Reshaping a nanobody against a bacterial solute-binding protein

The target was a protein from Alphaproteobacteria containing a family 3 solute-binding domain, and the sequence used may cover only one domain of it. Its site combined a strand surface of prolines and other nonpolar side chains with exposed glutamates and neighbouring helices and loops.

Target sequence: MIKIIHYAFFICFSFAFPSASSVVYAQNDVVKLATFSYPPLLHNSQNGEFSGTVGETITYMCELAAMDCQVEILPFKRAYQKLENKLVDGLITIKVDQFEKCCAHTNWETPWIAGFFSHNPIEEIPKRPEEILGQRLITVAGMRSPYEFMPELDEWSEQKKVTLFSANNTYTATRMFLNKRADYLWGSEDFYWYFNKQTTDMDFTFLPLVVRPIVIWIQKDRPDILARFNAVYEQLLTTQTLDHKKLLIPELMDIRYRDATFDHP

Starting nanobody, 118 residues: EVQLVESGGGLVQPGGSLRLSCTASGMIFLIIQMGWYRQAPGNQRELAATIFRLGSITYADSVKGRFTISRDKNTVYLQMNSLKPEDTAVYYCHLAEYLKGDDFEDYWGQGTQVTVSS

A model of the two together, with the target as the first chain:
């Protein structure tokens, strides 16, 4: 009874030192990821935090996997080069053969839909690659998806069989299309977010032609990172307690009004 | 197996309105788009309206301003106003499902008859 003070003192002393050291918590493994600005899917917020509808999903998976994901926003080609040169652990982009030599991709994926925006009626829109011959086309520089549908596009442009306008970014590409610089714009359904910011007149059509999963590509020499992403994904699938707010956010149903910064020069 | 059940068709006078609905049931992984196609006698099936999972909408030129598509989870609606005899067709609900592994599947309803006649 007389030793109650010493008892409390021992508890306090023992409690004050080991709890922090034994957990070493702020010890999430650092994972370096690259991607590019692709609002409203992938971008930095005004505070500089990685964000976007896809970005929030990836951030959530990183948190559940106890990984400190540091995401760098880069131009398309530079992001690709960083992955291929092993300067980052992973790359967030569509599933394409280009990265299969260096890398494996997550089991997690989300569909991404690309095709032609058109001033012409839907029945006139090219549905096979060769039907673009003789036409005028806007693309976004560095995007790979046009080549998933039109692998010969650059050759055709060099041969002057297609008039190709390569815009520096999506904002410029959508402005060029609205100004009728070309018959067709290759883009994705998320380009409606740009159109909604630039016009009230949506007198044009979108024809989806390519569905590609967005994945996280991970270096083959970092299978630990890939395994952690896949474990979190499996848990999310099997529990059906997936936070639809994180994966199927209501704003994903209408991205035209998503609050994000334009990616323009 | 995914099943699509349409309702709301019928006979209406020119200038009238109808509201179609379609509910998807079964095991669905991820809905990419839902929409409405129509087929008049002797014609090919044509798009009337579709809504994609990210909220973008495409209308056929022939229905713009008169038809409104909307979606609530697994149910898609088509509000048809200012109906014309040319709108007479069987209206088919359409759903595209994303299947993991770079693939998707299209599903079609049985169709609901819309007849615009005086």
């Amino acid at each position: 009874m007389i030793k109650i003070i010493h008892y409390a003192f021992f508890i306090c002393f023992s409690f004050a030192f080991p709890s922090a050291s034994s957990v070493v918590y702020a010890q999430n493994d650092v994972v370096k990821l690259a991607t590019f600005s692709y609002p409203p899917l992938l971008h930095n917020s005004q505070n500089g935090e990685f964000s976007g509808t896809v970005g929030e999903t990836i951030t959530y998976m990183c948190e559940l996997a106890a990984m400190d994901c540091q995401v760098e926003i880069l131009p398309f080609k530079r992001a690709y080069q960083k992955l291929e040169n092993k300067l980052v652990d992973g790359l967030i982009t569509i599933k394409v053969d280009q990265f299969e030599k260096c890398c494996a991709h997550t089991n997690w994926e989300t569909p991404w839909i690309a095709g032609f925006f058109s001033h012409n009626p839907i029945e006139e829109i090219p549905k096979r690659p060769e039907e673009i011959l003789g036409q005028r086309l806007i693309t976004v520089a560095g995007m790979r998806s046009p080549y998933e549908f039109m692998p010969e596009l650059d050759e055709w442009s060099e041969q002057k069989k297609v008039t190709l306008f390569s815009a520096n970014n999506t904002y410029t590409a959508t402005r060029m299309f609205l100004n009728k610089r070309a018959d067709y714009l290759w883009g994705s359904e998320d380009f409606y977010w740009y159109f909604n910011k630039q016009t009230t007149d949506m007198d044009f059509t979108f024809l989806p032609l390519v569905v590609r999963p967005i994945v996280i590509w991970i270096q083959k020499d970092r299978p630990d990172i890939l395994a952690r992403f896949n474990a979190v994904y499996e848990q999310l699938l099997t529990t059906q307690t997936l936070d639809h707010k994180k994966l199927l956010i209501p704003e994903l149903m209408d991205i035209r009004y998503r609050d994000a910064t334009f990616d323009h020069p | 197996e995914v099943q699509l059940v349409e309702s709301g068709g019928g006979l209406v006078q020119p200038g009238g309105s109808l509201r179609l609905s379609c509910t998807a049931s079964g095991m669905i992984f991820l809905i990419i788009q839902m929409g409405w196609y129509r087929q008049a006698p002797g014609n090919q099936r044509e798009l009337a309206a579709t809504i994609f999972r990210l909220g973008s909408i495409t209308y056929a030129d022939s229905v713009k301003g008169r038809f409104t598509i909307s979606r609530d989870k697994n149910t898609v609606y088509l509000q048809m106003n200012s109906l014309k005899p040319e709108d007479t067709a069987v209206y088919y609900c359409h759903l595209a499902e994303y299947l993991k592994g770079d693939d998707f599947e299209d599903y079609w309803g049985q169709g609901t008859q819309v007849t615009v006649s005086s």

Residues were numbered sequentially along each chain, not by an antibody scheme. Every structure and outcome here was computed by a predictive model, and none was measured. At the start, the nanobody's CDR1 loop lay on target P111 and I113, CDR2 reached from P111 to E189, Y192, P208 and I255, and CDR3 met E109, V211 and P213. Substitutions always refer to the nanobody.

The first step combined S56->G with Y98->W. S56 had rested against target Y192, while Y98 had hydrogen-bonded to E109 and packed on P111 and V211. The variant ranked higher and became the best design so far. In a shifted pose, G56 only grazed Y192, and W98 lay across target E109, T110, P111 and V211. The broader ring may have repaid the lost hydrogen bond, although neither substitution was tested alone.

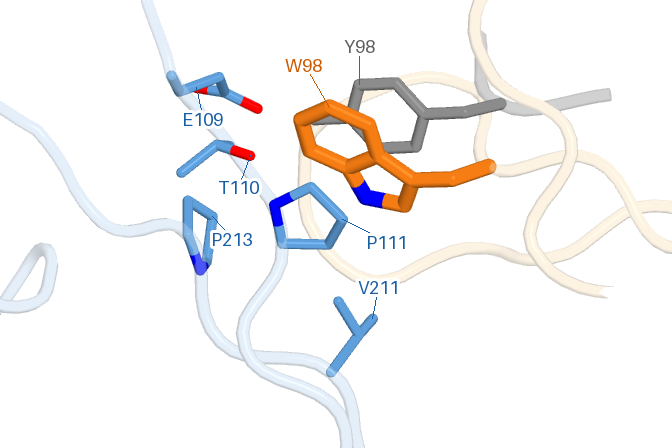
Y98->W beside target E109, T110, P111 and V211, with the old side chain gray, the new one orange and the target's residues blue. In every panel, a dashed line is a polar contact in that particular model; only those that persist from model to model count as bonds in the text.

Step two made G26->Q and I32->V in CDR1. G26 had no lasting contact, and I32 packed on target I113. The ranking was essentially unchanged, so neither was kept. Q26 stayed free, V32 still met I113, and the pose moved to bring nanobody F29 onto target I249. A smaller branched side chain seemed adequate at position 32.

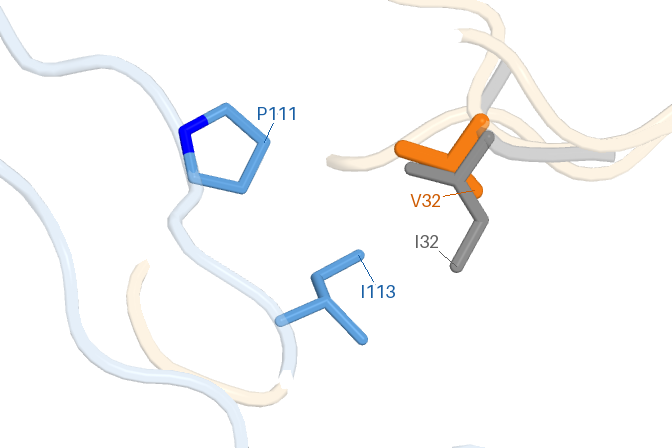
I32->V near target P111 and I113.

Step three brought R53->N, K100->R and D103->G. R53 had hydrogen-bonded to the target's P111 backbone and formed a salt bridge with E189; K100 lay against E109, and D103 brushed V211. This variant ranked about level and was set aside. The backbones of N53 and nanobody L54 hydrogen-bonded to E189, R100 paired with E109, and G103 had no steady partner. The new polar contacts may have offset those lost with R53.

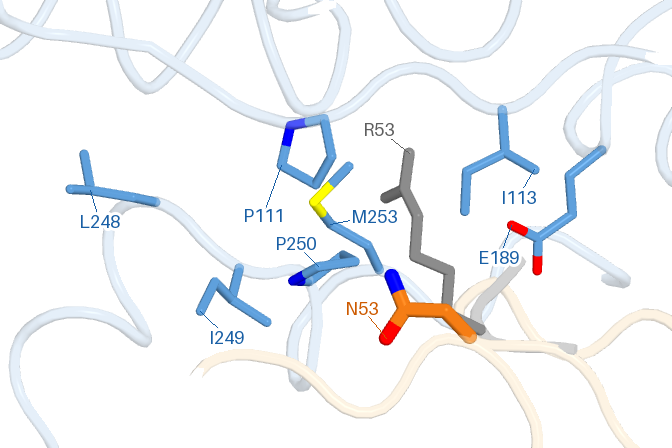
R53->N among target P111, I113, E189 and M253.

In step four, I28->L, F52->E and R53->W were tried. I28 had skimmed target K245, F52 had packed on F206 and P208, and R53 had linked P111 with E189. The design ranked far lower and was discarded. No reliable pose emerged, so explanations were tentative: glutamate would put a charge on a nonpolar patch, and tryptophan could not form the salt bridge.

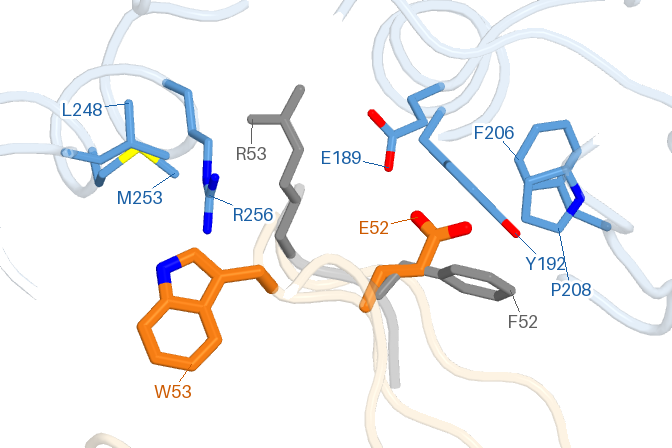
R53->W and F52->E laid onto the earlier design's pose, near target E189, F206 and P208.

Step five paired I28->L with G55->R, where the old residues had lightly touched target K245 and Y257, respectively. It ranked lower, and the design from step one stood. L28 made no stable contact, R55 leaned on target I255, and nanobody F29 met K245 as the pose moved. Replacing a flexible glycine with a long side chain may have disturbed CDR2.

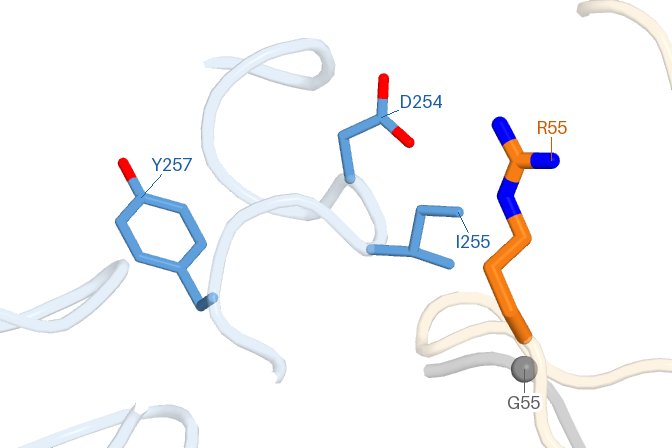
G55->R beside target D254, I255 and Y257.

Step six introduced I28->P and F29->L, replacing residues that just reached target K245 and H244. The ranking held roughly steady, and both were dropped. In the altered pose P28 had no regular partner and L29 grazed target I249, suggesting that this stretch contributed little in either form.

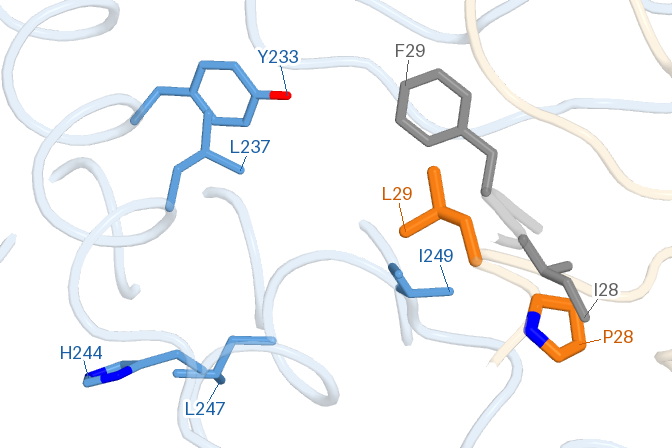
F29->L and I28->P near target L237, H244 and I249.

Step seven combined G26->R, F29->Y and F52->P. G26 had been free, F29 had brushed target H244, and F52 had covered F206 and P208. The variant ranked lower and was not retained. The model could not place it with confidence. Proline would remove the aromatic ring and constrain the CDR2 backbone, a plausible cause that could not be separated from the other substitutions.

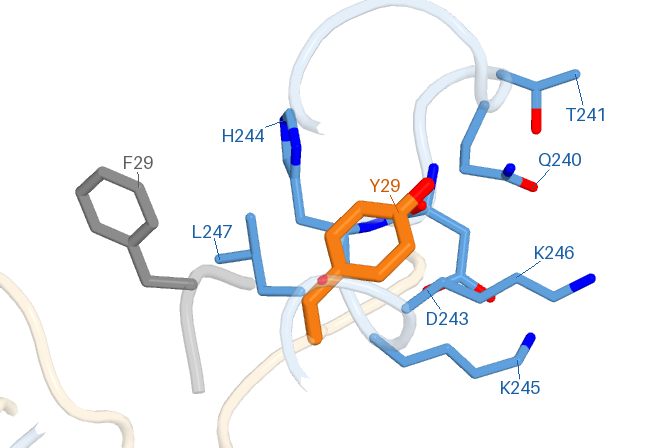
F29->Y laid onto the earlier design's pose, near target H244, K245 and K246.

Step eight made I28->W and T58->N. I28 had only glancing contact with target K245, as did T58 with Y192 and F204 to F206. The result ranked far higher and became the best design so far. The pose shifted, W28 packed on K245, and N58 lay on target T205 while hydrogen-bonding to the F206 backbone. Nanobody K100 also gained a hydrogen bond to target Y233. An amide suits the exposed backbone of a strand, and tryptophan can cover a lysine's hydrocarbon stem, so either substitution could have helped.

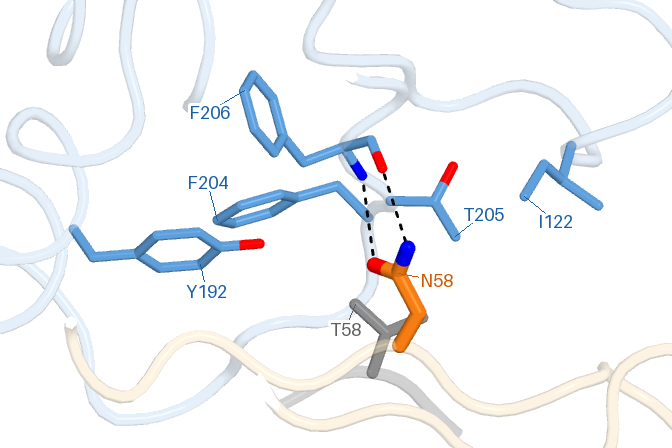
T58->N near target I122, Y192, T205 and F206.

Step nine tried L54->F, G56->N and K100->Q. L54 had packed on target L41, E189 and M253, with its backbone bonded to E189. G56 had grazed Y192, and K100 had contacted E109 and Y233. Ranking higher, this variant took over as the best design so far. F54 settled on target E189, D190 and I255, and N56 bonded to the E189 backbone and packed on Y192, while Q100 kept only a faint touch on E109. The new pose also brought nanobody R53, D61 and F104 against target E189, P121 and I113, respectively, though F52 left E189. A closer CDR2 fit probably outweighed the lost contacts.

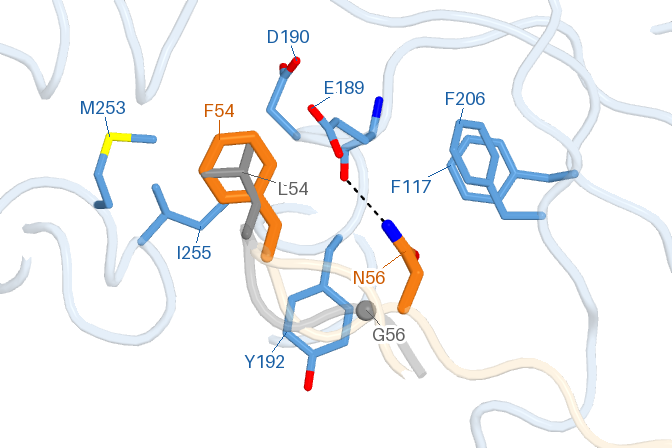
L54->F and G56->N among target E189, D190, Y192 and I255.

Step ten involved L30->R, F54->M and D102->G. L30 had packed on target P111 and L248, F54 on E189, D190 and I255, and D102 had skimmed V211. The ranking fell far lower, and all were rejected. M54 kept the same partners and G102 touched little, but R30 traded its packing for a hydrogen bond to target Y233. The pose moved, and nanobody F104 left I113. Lost nonpolar contact was a likely cost.

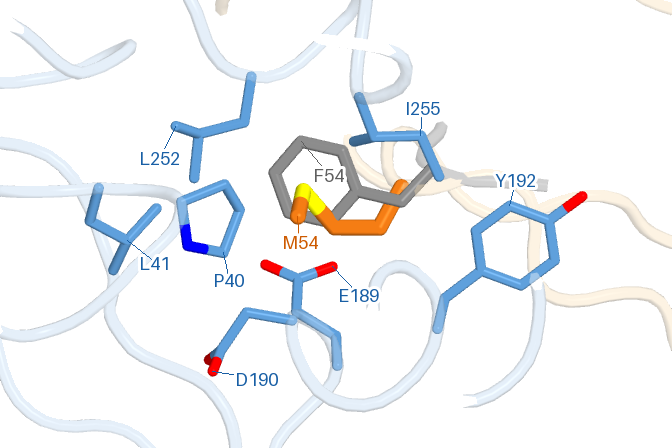
F54->M near target E189, D190 and I255.

Step eleven joined F29->Y with G55->F. F29 had lightly touched target L237, H244 and K245, and G55 had brushed Y192. The variant ranked lower and was left behind. Y29 had no persistent contact, whereas F55 packed on target Y192, D254 and R256. These added contacts did not explain the decline. As in step five, the loop may have preferred glycine, though F29->Y had also appeared in a lower-ranked design before.

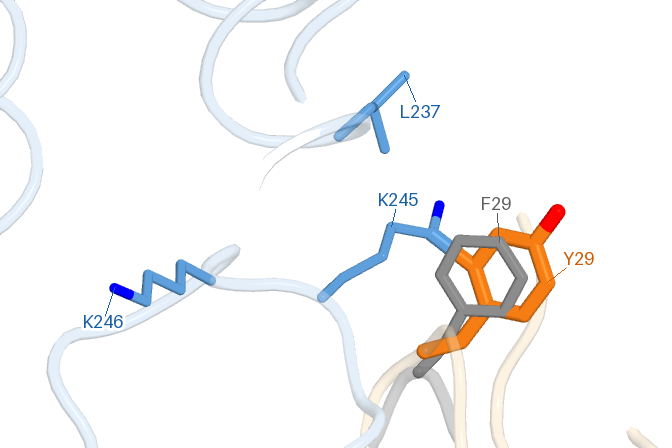
F29->Y near target L237, K245 and K246.

Step twelve made F52->Q, N56->K and F104->V. F52 had rested on target F206 and P208, N56 on E189 and Y192, and F104 on I113 and V211. This combination ranked far lower and was not adopted. In a shifted pose, Q52 bonded to the F206 backbone, K56 stretched over Y192 and F204 to F206 while bonding to the F204 backbone, and nanobody Q100 bonded to target Y233. V104 lost steady contact. The new hydrogen bonds apparently could not replace the aromatic packing.

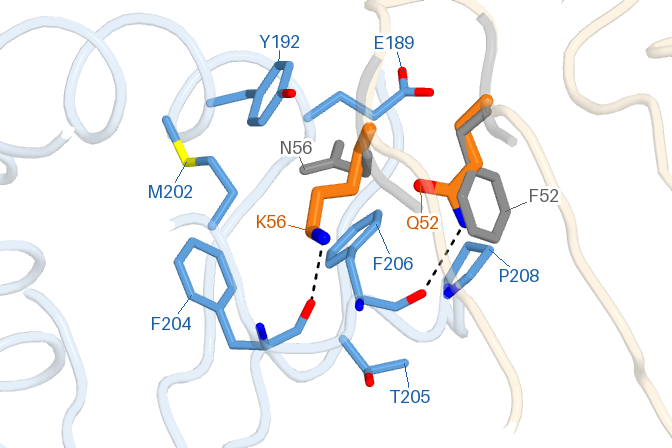
N56->K and F52->Q near target Y192, F204, F206 and P208.

Step thirteen paired R53->S with F54->L. R53 had held the target's P111 backbone and E189, while F54 had covered E189, D190 and I255. The design ranked far lower, leaving that of step nine in place. Both new residues hydrogen-bonded to E189, and L54 packed on E189, D190 and M253. As the pose moved, nanobody F29 and F52 met target K245 and E189, but F104 left I113. Losing the link to P111 and the salt bridge may have mattered more here than in step three, where R100 had supplied another charge pair.

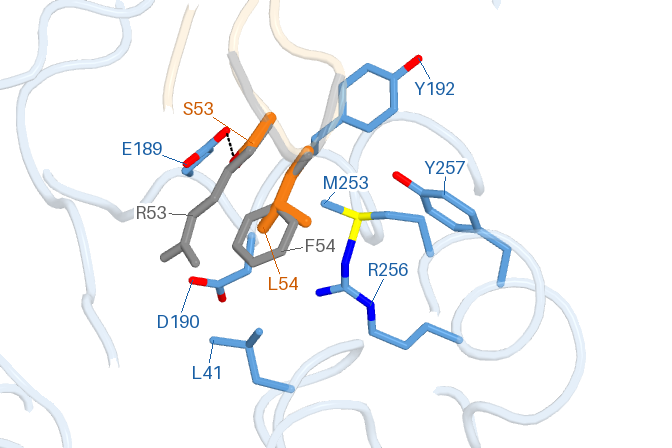
F54->L and R53->S near target E189, D190 and M253.

Step fourteen combined F29->E, F52->I and R53->M. F29 had been a marginal contact near target K245, F52 had packed on F206 and P208, and R53 had bridged P111 and E189. It ranked far lower and was rejected. E29 formed a salt bridge with K245, I52 packed on E189, F206 and P208, and M53 lay on P111 and I113. Nanobody F54 and N56 gained hydrogen bonds to E189, but the shifted pose again separated F104 from I113. These gains seemingly failed to make up for that loss and for arginine's polar contacts.

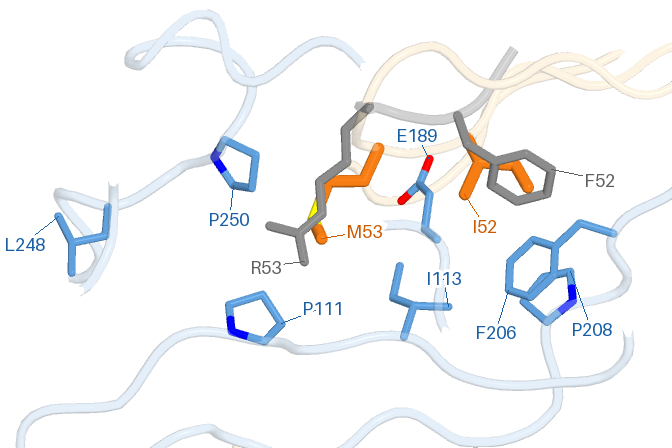
R53->M and F52->I among target P111, I113, E189, F206 and P208.

The best design overall came from step nine and carried I28->W, L54->F, S56->N (by way of glycine), T58->N, Y98->W and K100->Q. It ranked far higher than the start, with a confidently predicted interface. W28 was not among its firm contacts. In the framework, K64 formed a salt bridge with target D203, while D61 sat near the like-charged target E123.

Final nanobody: EVQLVESGGGLVQPGGSLRLSCTASGMWFLIIQMGWYRQAPGNQRELAATIFRFGNINYADSVKGRFTISRDKNTVYLQMNSLKPEDTAVYYCHLAEWLQGDDFEDYWGQGTQVTVSS

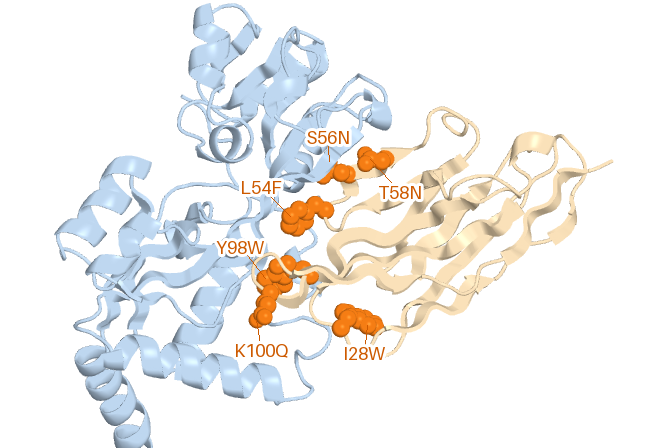
The final complex, with the target pale blue, the nanobody pale orange and the side chains that differ from the start as orange spheres.

For this target, the predictions favored nonpolar cover for the strand surface: tryptophan at nanobody position 98 over target E109 to P111, leucine at 30 on P111 and L248, a branched residue at 32 on I113, and phenylalanine at 104 on I113 and V211. In CDR2 they favored phenylalanine at 52 on target F206 and P208, arginine at 53 between P111 and E189, phenylalanine at 54 reaching I255, and asparagines at 56 and 58 bonding to the target's backbone. They disfavored designs that replaced F52, put bulk at 55, placed a charge at 30 or drew F104 off I113, even when new contacts formed. Because substitutions always came in groups, each of these preferences remained an inference.